The target is ketosteroid isomerase from Bacteroidota: MRDQSTIIERLIQAAYSGFNTRNINSVLSLVHPDIHWPKAFEGGYVNGRKEVETYWTRQWSEINPIVKTLAIKELEDGRVEVLVYQLVKDLEGNVIFDDNVKHIYEIRDELLFKMVIED

The starting binder is a nanobody, numbered sequentially along its chain: QVQLVESGGGLVQAGDSLRLSCAASGRPYDRPAMAWFRQAPGKEREFVAAIVMIFGRTYYADSVRGRFTISKDNAKNTVNLRMNSLKSEDTAIYYCAAASTYSRDRVGLPEQYDYWGQGTQVTVSS

Predicted starting complex, target first:
């Protein structure tokens, strides 16, 4: 039986790889059908794979975000805290955000179910 | 080119609350960092608070932490400063500022900010 922390790490890394390479089908396969995802520059949330697909596709047409996992920690309540370096450029290559953030995940059925951004 | 217009200044009594608003043109990623600065007569412009427009991380000067709250309203393209428990030393012209790039190490520095509003006067009488 694979270690649960290894499964979680592979899920997170695969999701960020798909996001960074703009592979929408790859990353959508790693999120729960009822995913709850924050809209980073608009505020609020999107719900479900279709809304997330629309949101990420539009985001990638306006800015170039890149996320890099620095550390992954399971919290006592079962959530997963990911320390992330986030670099965001506009489409002309200017840096508009360059800092660490925390992505806090609920994982359900080995899929990303909910994310909250904390600093 | 980002344009900034402040509103909400006025004369208030010590202990009162006041809400400043900054209307900003452009999209959040055209101005990824926004801030309030203030300048009292005979003093240099002083950092008050900043907010990162992408996800709302906030920064405060020590003199206002716990009393002032910076926030953004994406629907109205505004950045707001709620000022509670005002003191006479808070009397100043308050300026909204915006930066076309973001660097966490420079968020409190006036030279980080490329665009400035005209300012709004806040006067706190004792």
């Amino acid at each position: 039986m694979r270690d649960q922390s290894t499964i979680i790490e592979r899920l997170i890394q695969a999701a960020y790889s798909g996001f960074n390479t703009r592979n929408i089908n790859s990353v959508l396969s790693l999120v729960h059908p009822d995913i709850h995802w924050p809209k980073a520059f608009e505020g609020g949330y999107v719900n479900g794979r279709k809304e997330v697909e629309t949101y990420w596709t539009r985001q990638w047409s306006e800015i170039n975000p890149i996320v890099k996992t620095l550390a992954i920690k399971e919290l006592e309540d079962g959530r997963v805290e990911v320390l992330v370096y986030q670099l965001v450029k506009d489409l002309e290559g200017n840096v508009i955000f360059d800092d660490n953030v925390k992505h806090i995940y609920e994982i359900r059925d080995e899929l990303l179910f909910k994310m909250v951004i904390e600093d | 080119q980002v344009q900034l217009v402040e509103s909400g200044g006025g004369l208030v009594q010590a202990g009162d609350s006041l809400r400043l608003s900054c209307a900003a043109s452009g999209r959040p990623y055209d101005r990824p960092a926004m801030a309030w600065f203030r300048q009292a007569p005979g003093k240099e412009r002083e950092f008050v608070a900043a907010i990162v427009m992408i996800f709302g991380r906030t920064y405060y000067a020590d003199s206002v932490r716990g009393r002032f709250t910076i926030s953004k309203d994406n629907a109205k393209n505004t950045v707001n400063l709620r000022m509670n428990s005002l003191k006479s030393e808070d009397t100043a012209i308050y300026y909204c500022a915006a930066a076309s790039t973001y660097s966490r190490d420079r968020v409190g520095l006036p030279e980080q900010y490329d665009y400035w509003g005209q300012g709004t006067q806040v006067t706190v009488s004792s």

Every structure here is a prediction, and every binding outcome is inferred from those structures, not measured.

The first mutant changes the binder's Ile54 to Val in CDR2 and Arg104 to His in CDR3. It is predicted to be damaging relative to the starting design, our initial reference. Ile54 lies against the target's Phe41 and Phe97, while Arg104 forms a salt bridge with its Asp99. Valine is shorter and histidine mostly uncharged, so either could cost contact, but the mutant cannot be placed reliably enough to tell.

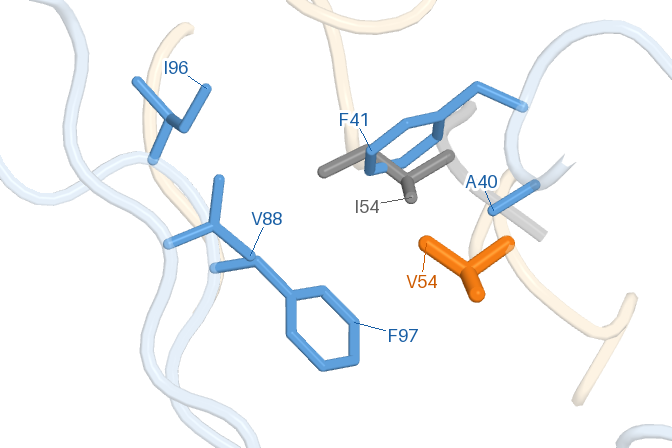
Ile54 to Val near the target's Phe41 and Phe97, with the old side chain gray, the new one orange and target residues blue. Throughout, dashed lines are the polar contacts of just the one model drawn; the description keeps to bonds found in a majority of the models.

Next come Tyr29 to Asp in CDR1 and Tyr102 to Val in CDR3. Computed binding goes down. In the reference, Tyr29 rests on the target's Phe41, Glu62 and Ile63, and Tyr102 meets its Phe97 and hydrogen-bonds to Asp99. The mutant's position is uncertain, but it lacks both rings, and aspartate might be repelled by Glu62.

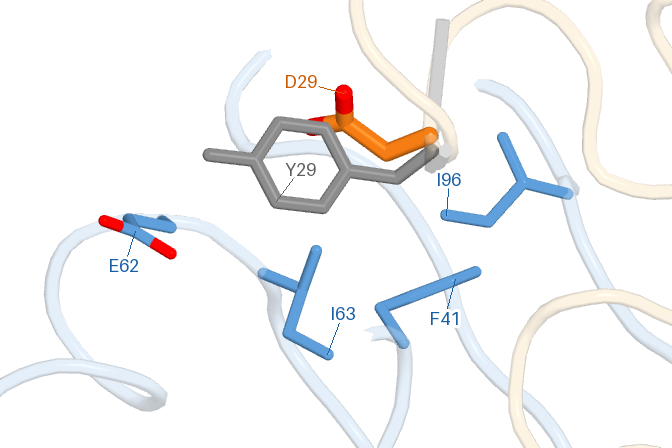
Tyr29 to Asp near the target's Phe41, Glu62 and Ile63.

Pairing Tyr29 to Asp with Tyr102 to Phe is also predicted to be damaging, again without a dependable binding arrangement. Keeping a ring at 102 is therefore not enough. The shared aspartate is a suspect, though phenylalanine also lacks the hydroxyl that can bond to the target's Asp99.

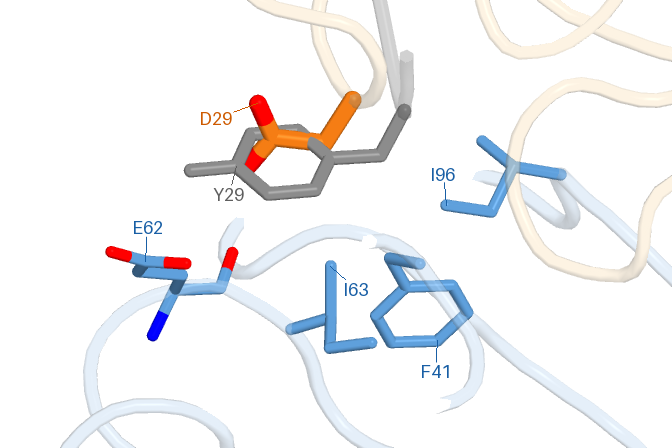
Tyr29 to Asp beside the target's Phe41, Glu62, Ile63 and Ile96.

Pro28 to Val, in CDR1, is predicted to be tolerated, with computed binding about level. Proline only grazes the target's Phe41, whereas valine settles against it. The added contact brings no evident benefit, and the reference keeps proline.

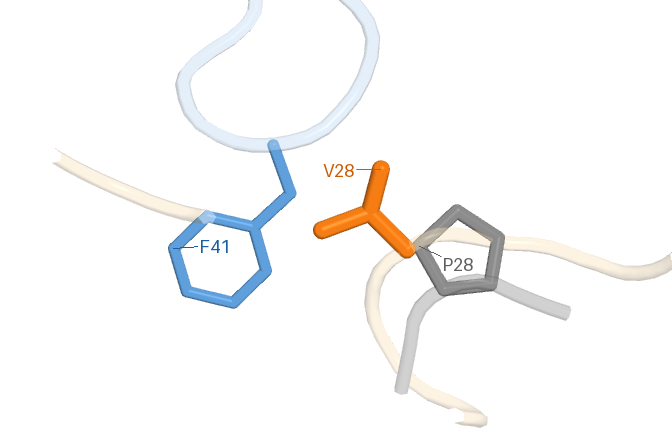
Pro28 to Val beside the target's Phe41.

With Pro32 to Ile in CDR1 and Ser100 to Thr in CDR3, computed binding goes up, and this mutant becomes the reference. Pro32 touched the target's Ile96, while isoleucine reaches Phe41 and Phe97, a natural match for a branched hydrocarbon. Thr100, like serine, just brushes Ile96. Elsewhere, the binder's Ile54 gains the target's Ile117 and its Val52 loses Phe97, among other shifts. Isoleucine looks the likelier contributor, but neither swap is tested alone.

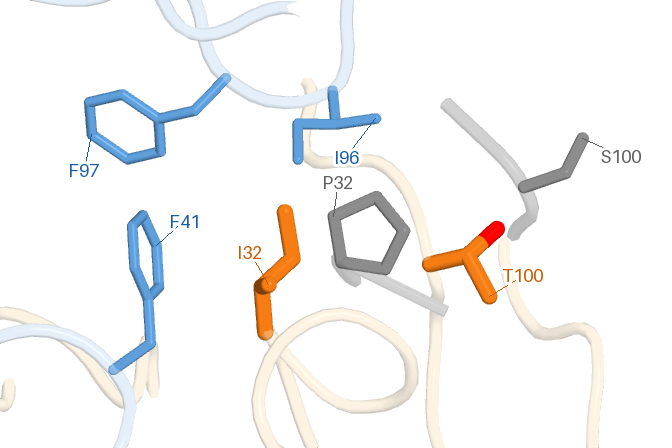
Pro32 to Ile and Ser100 to Thr, with the target's Phe41, Ile96 and Phe97.

Phe55 to Asn, in CDR2, is predicted to be advantageous and is carried forward. Phenylalanine spanned the target's Phe97, Val101, Ile117, Glu118 and Asp119. Asparagine gives up Phe97 and Ile117, while the binder's Arg57 recovers a hydrogen bond to the backbone of target Asn100, lost in the previous step. A small polar group may suit this acidic edge better than a ring, even though it touches less.

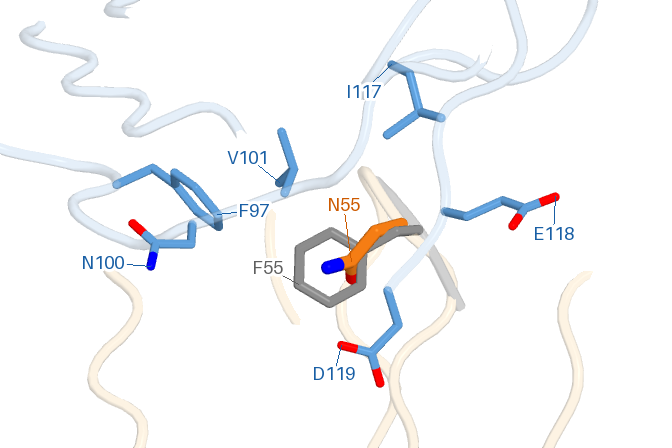
Phe55 to Asn among the target's Phe97, Val101, Ile117, Glu118 and Asp119.

Tyr29 to Phe sends computed binding sharply down. The ring still meets the target's Phe41, Glu62 and Ile63, so the contacts do not explain the drop. Only the hydroxyl is gone, which suggests that it matters, perhaps by suiting the polar surroundings of Glu62.

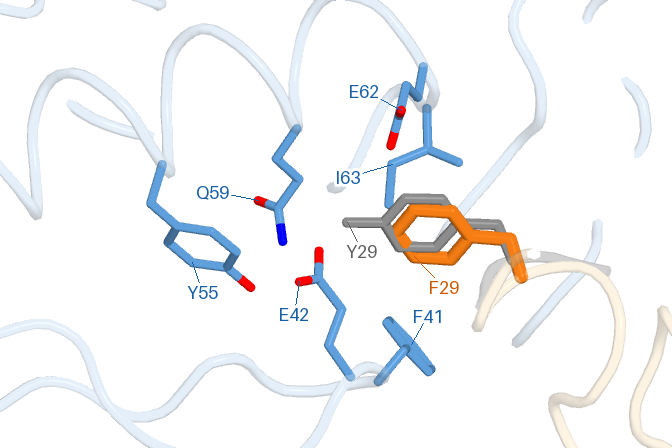
Tyr29 to Phe, with the target's Phe41, Gln59, Glu62 and Ile63.

Tyr29 to Asn together with Arg104 to Lys is predicted to be severely damaging. No trustworthy complex emerges. Asparagine is polar but cannot cover the target's Phe41 and Ile63 as a ring does. Lysine keeps the charge facing the target's Asp99, though not arginine's forked hydrogen-bonding group. Either change could be responsible.

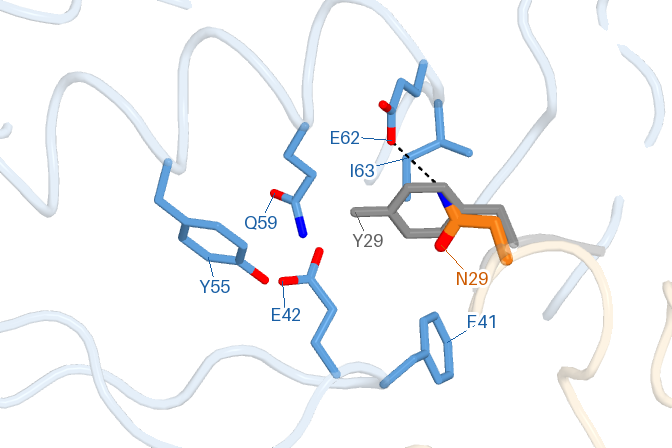
Tyr29 to Asn near the target's Phe41, Glu62 and Ile63.

When Ile32 to Met is combined with Ile54 to Thr, computed binding goes down steeply. Methionine keeps isoleucine's partners on the target, Phe41, Ile96 and Phe97. Threonine holds Phe41 and Phe97 but loses Ala40, Val101 and Ile117. New backbone hydrogen bonds from the binder's framework Asn74 to the target's Ala40 and Phe41 do not compensate. A smaller, polar residue at 54 plausibly underfills a greasy site, though methionine may share the blame.

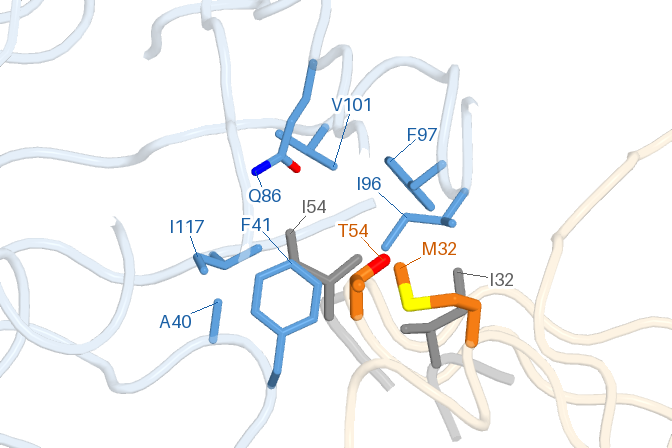
Ile54 to Thr and Ile32 to Met, with the target's Ala40, Phe41, Phe97, Val101 and Ile117.

The combination of Met53 to Trp in CDR2 and Ser103 to Asn in CDR3 is predicted to be advantageous, and it becomes the reference. Methionine had no consistent partner, whereas tryptophan lays its broad ring against the target's Phe41. The binder's Arg31 also gains a hydrogen bond to the Phe41 backbone. Position 103 makes no lasting contact before or after, so the contacts point to tryptophan without isolating it.

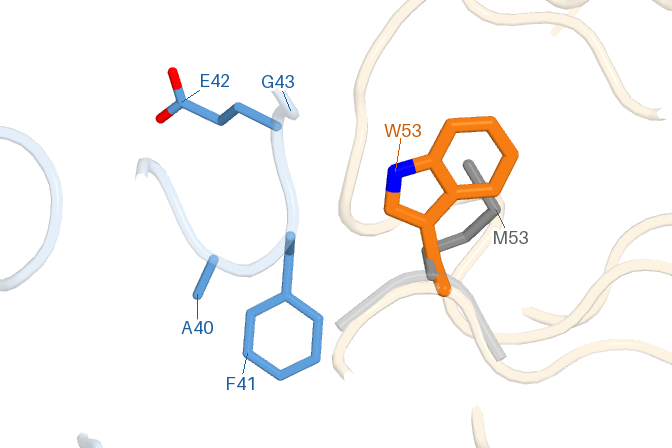
Met53 to Trp near the target's Ala40, Phe41, Glu42 and Gly43.

Pro28 to Ala with Tyr29 to Gly drives computed binding far down and leaves the binder's placement unresolved. In the reference, Pro28 sits against the target's Phe41 and Glu42, next to the Tyr29 ring. Removing that ring and replacing rigid proline probably both strips contact surface and loosens CDR1.

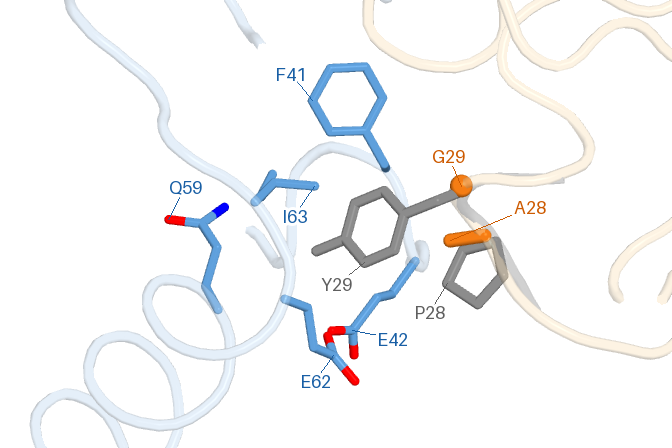
Tyr29 to Gly and Pro28 to Ala, laid onto the reference's pose near the target's Phe41, Glu42 and Glu62.

Asn55 to Tyr is predicted to be damaging. Asparagine touches the target's Val101 and Asp119. Tyrosine adds Phe97, Ile117 and Glu118 and hydrogen-bonds to Asp99, but the binder's Tyr102 loses its own bond to Asp99, so the two may compete. As with phenylalanine, a ring at 55 makes more contacts yet fares worse than asparagine.

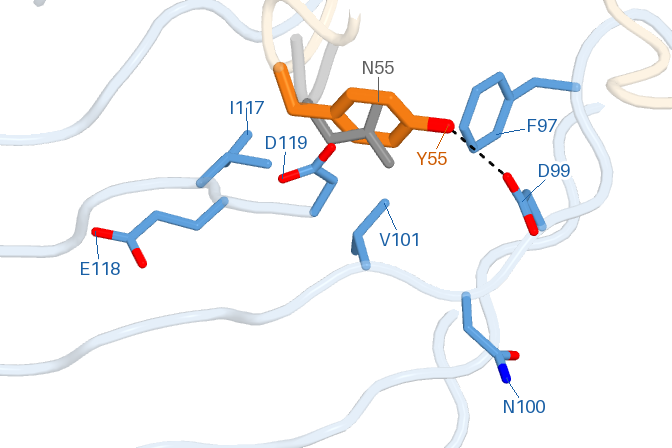
Asn55 to Tyr, with the target's Phe97, Asp99, Val101, Ile117 and Asp119.

For Pro28 to Ser plus Arg57 to Thr, computed binding goes down a long way. Serine preserves proline's contacts with the target's Phe41 and Glu42. Arg57, in CDR2, formed salt bridges with both Asp99 and Asp119 of the target, whereas threonine manages only a hydrogen bond to Asp119. The lost charge pairing is the likelier cause, although serine could also loosen CDR1.

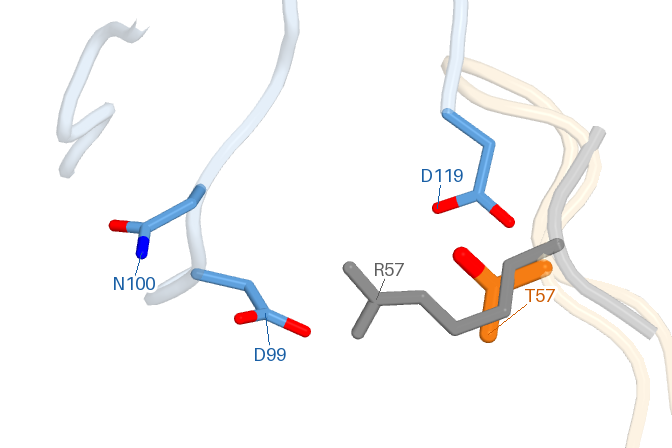
Arg57 to Thr beside the target's Asp99, Asn100 and Asp119.

Two CDR1 swaps, Pro28 to Tyr and Arg31 to Tyr, are together predicted to be highly damaging. The reference's proline contacts and its Arg31 hydrogen bond both involve the target's loop around Phe41. Two bulky rings might crowd that loop, but the modelled complex is too uncertain to show it.

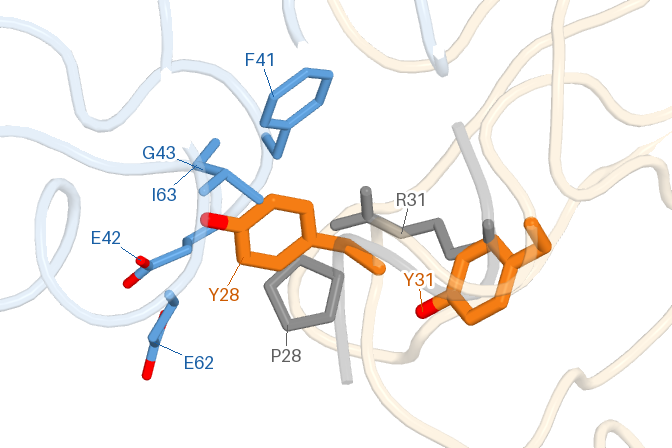
Pro28 to Tyr and Arg31 to Tyr near the target's Phe41, Glu42 and Gly43.

Computed binding goes down heavily with Ile54 to Met and Arg57 to His. Methionine stays on the target's Ala40, Phe41 and Phe97, trading Ile117 for Gln86 and Val101. Histidine loses both salt bridges and scarcely reaches Asp99, and the binder's Asn55 comes away from Asp119. As with threonine at 57, the two target aspartates appear to miss a long, positive side chain, though the swap at 54 may contribute.

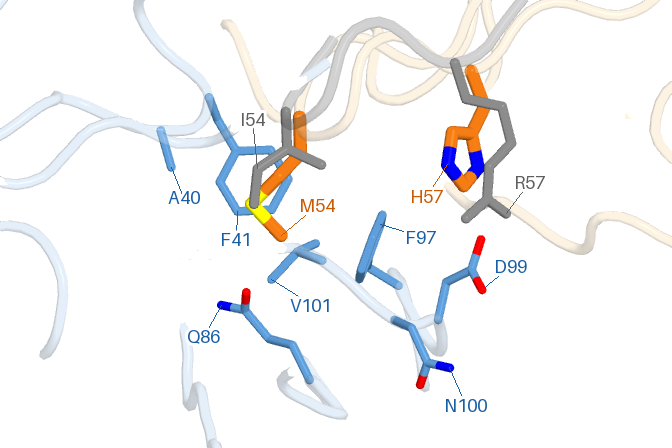
Ile54 to Met and Arg57 to His, with the target's Ala40, Phe41, Gln86, Phe97 and Asp99.

Arg31 to Met is predicted to be strongly damaging. Arginine hydrogen-bonds to the backbone of the target's Phe41, while methionine, also long but nonpolar, finds no stable contact. Because this swap stands alone, it ties the loss to position 31 and suggests that arginine's polar tip is what counts.

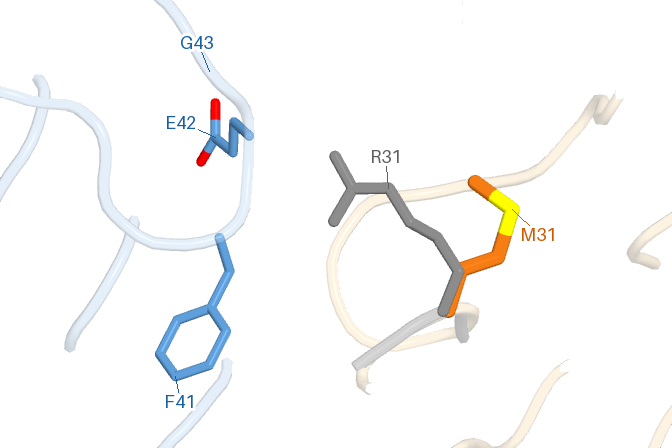
Arg31 to Met near the target's Phe41, Glu42 and Gly43.

Asn55 to Tyr with Arg57 to Asn takes computed binding a long way down, and no convincing arrangement is found. Tyrosine at 55 was already unfavorable alone. The larger drop here fits the added loss of the positive charge that paired with the target's Asp99 and Asp119.

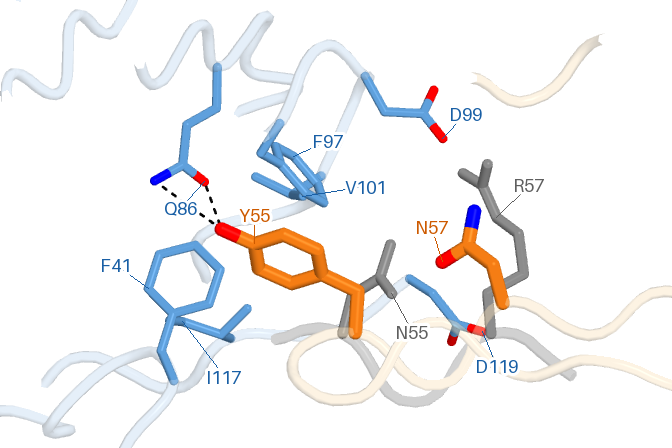
Asn55 to Tyr and Arg57 to Asn, with the target's Phe97, Asp99, Val101 and Asp119.

The best design overall carries Pro32 to Ile, Met53 to Trp, Phe55 to Asn, Ser100 to Thr and Ser103 to Asn. Its computed binding is far above that of the start, and its predicted interface is moderately confident.

Its sequence is: QVQLVESGGGLVQAGDSLRLSCAASGRPYDRIAMAWFRQAPGKEREFVAAIVWINGRTYYADSVRGRFTISKDNAKNTVNLRMNSLKSEDTAIYYCAAATTYNRDRVGLPEQYDYWGQGTQVTVSS

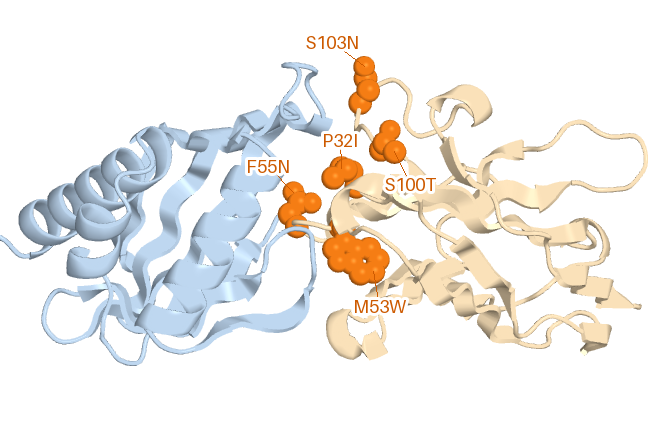
The whole final complex, with the target pale blue, the binder pale orange and side chains that differ from the start as orange spheres.

The predictions favor a binder that surrounds the target's Phe41 with nonpolar surface, here from Pro28, Tyr29, Ile32, Trp53 and Ile54, with Ile54 also reaching the target's Phe97 and Ile117. Binder position 29 appears to need tyrosine, hydroxyl included, and position 31 an arginine that bonds to the Phe41 backbone. Opposite the target's Asp99 and Asp119, the models favor positive charge from Arg57 and Arg104, a hydrogen bond from Tyr102, and a small polar residue at 55.

The predictions argue against a ring at binder position 55, a missing hydroxyl at 29 and methionine at 31. They also disfavor replacing Ile54, Arg57, Tyr102 or Arg104, although that evidence comes only from paired swaps.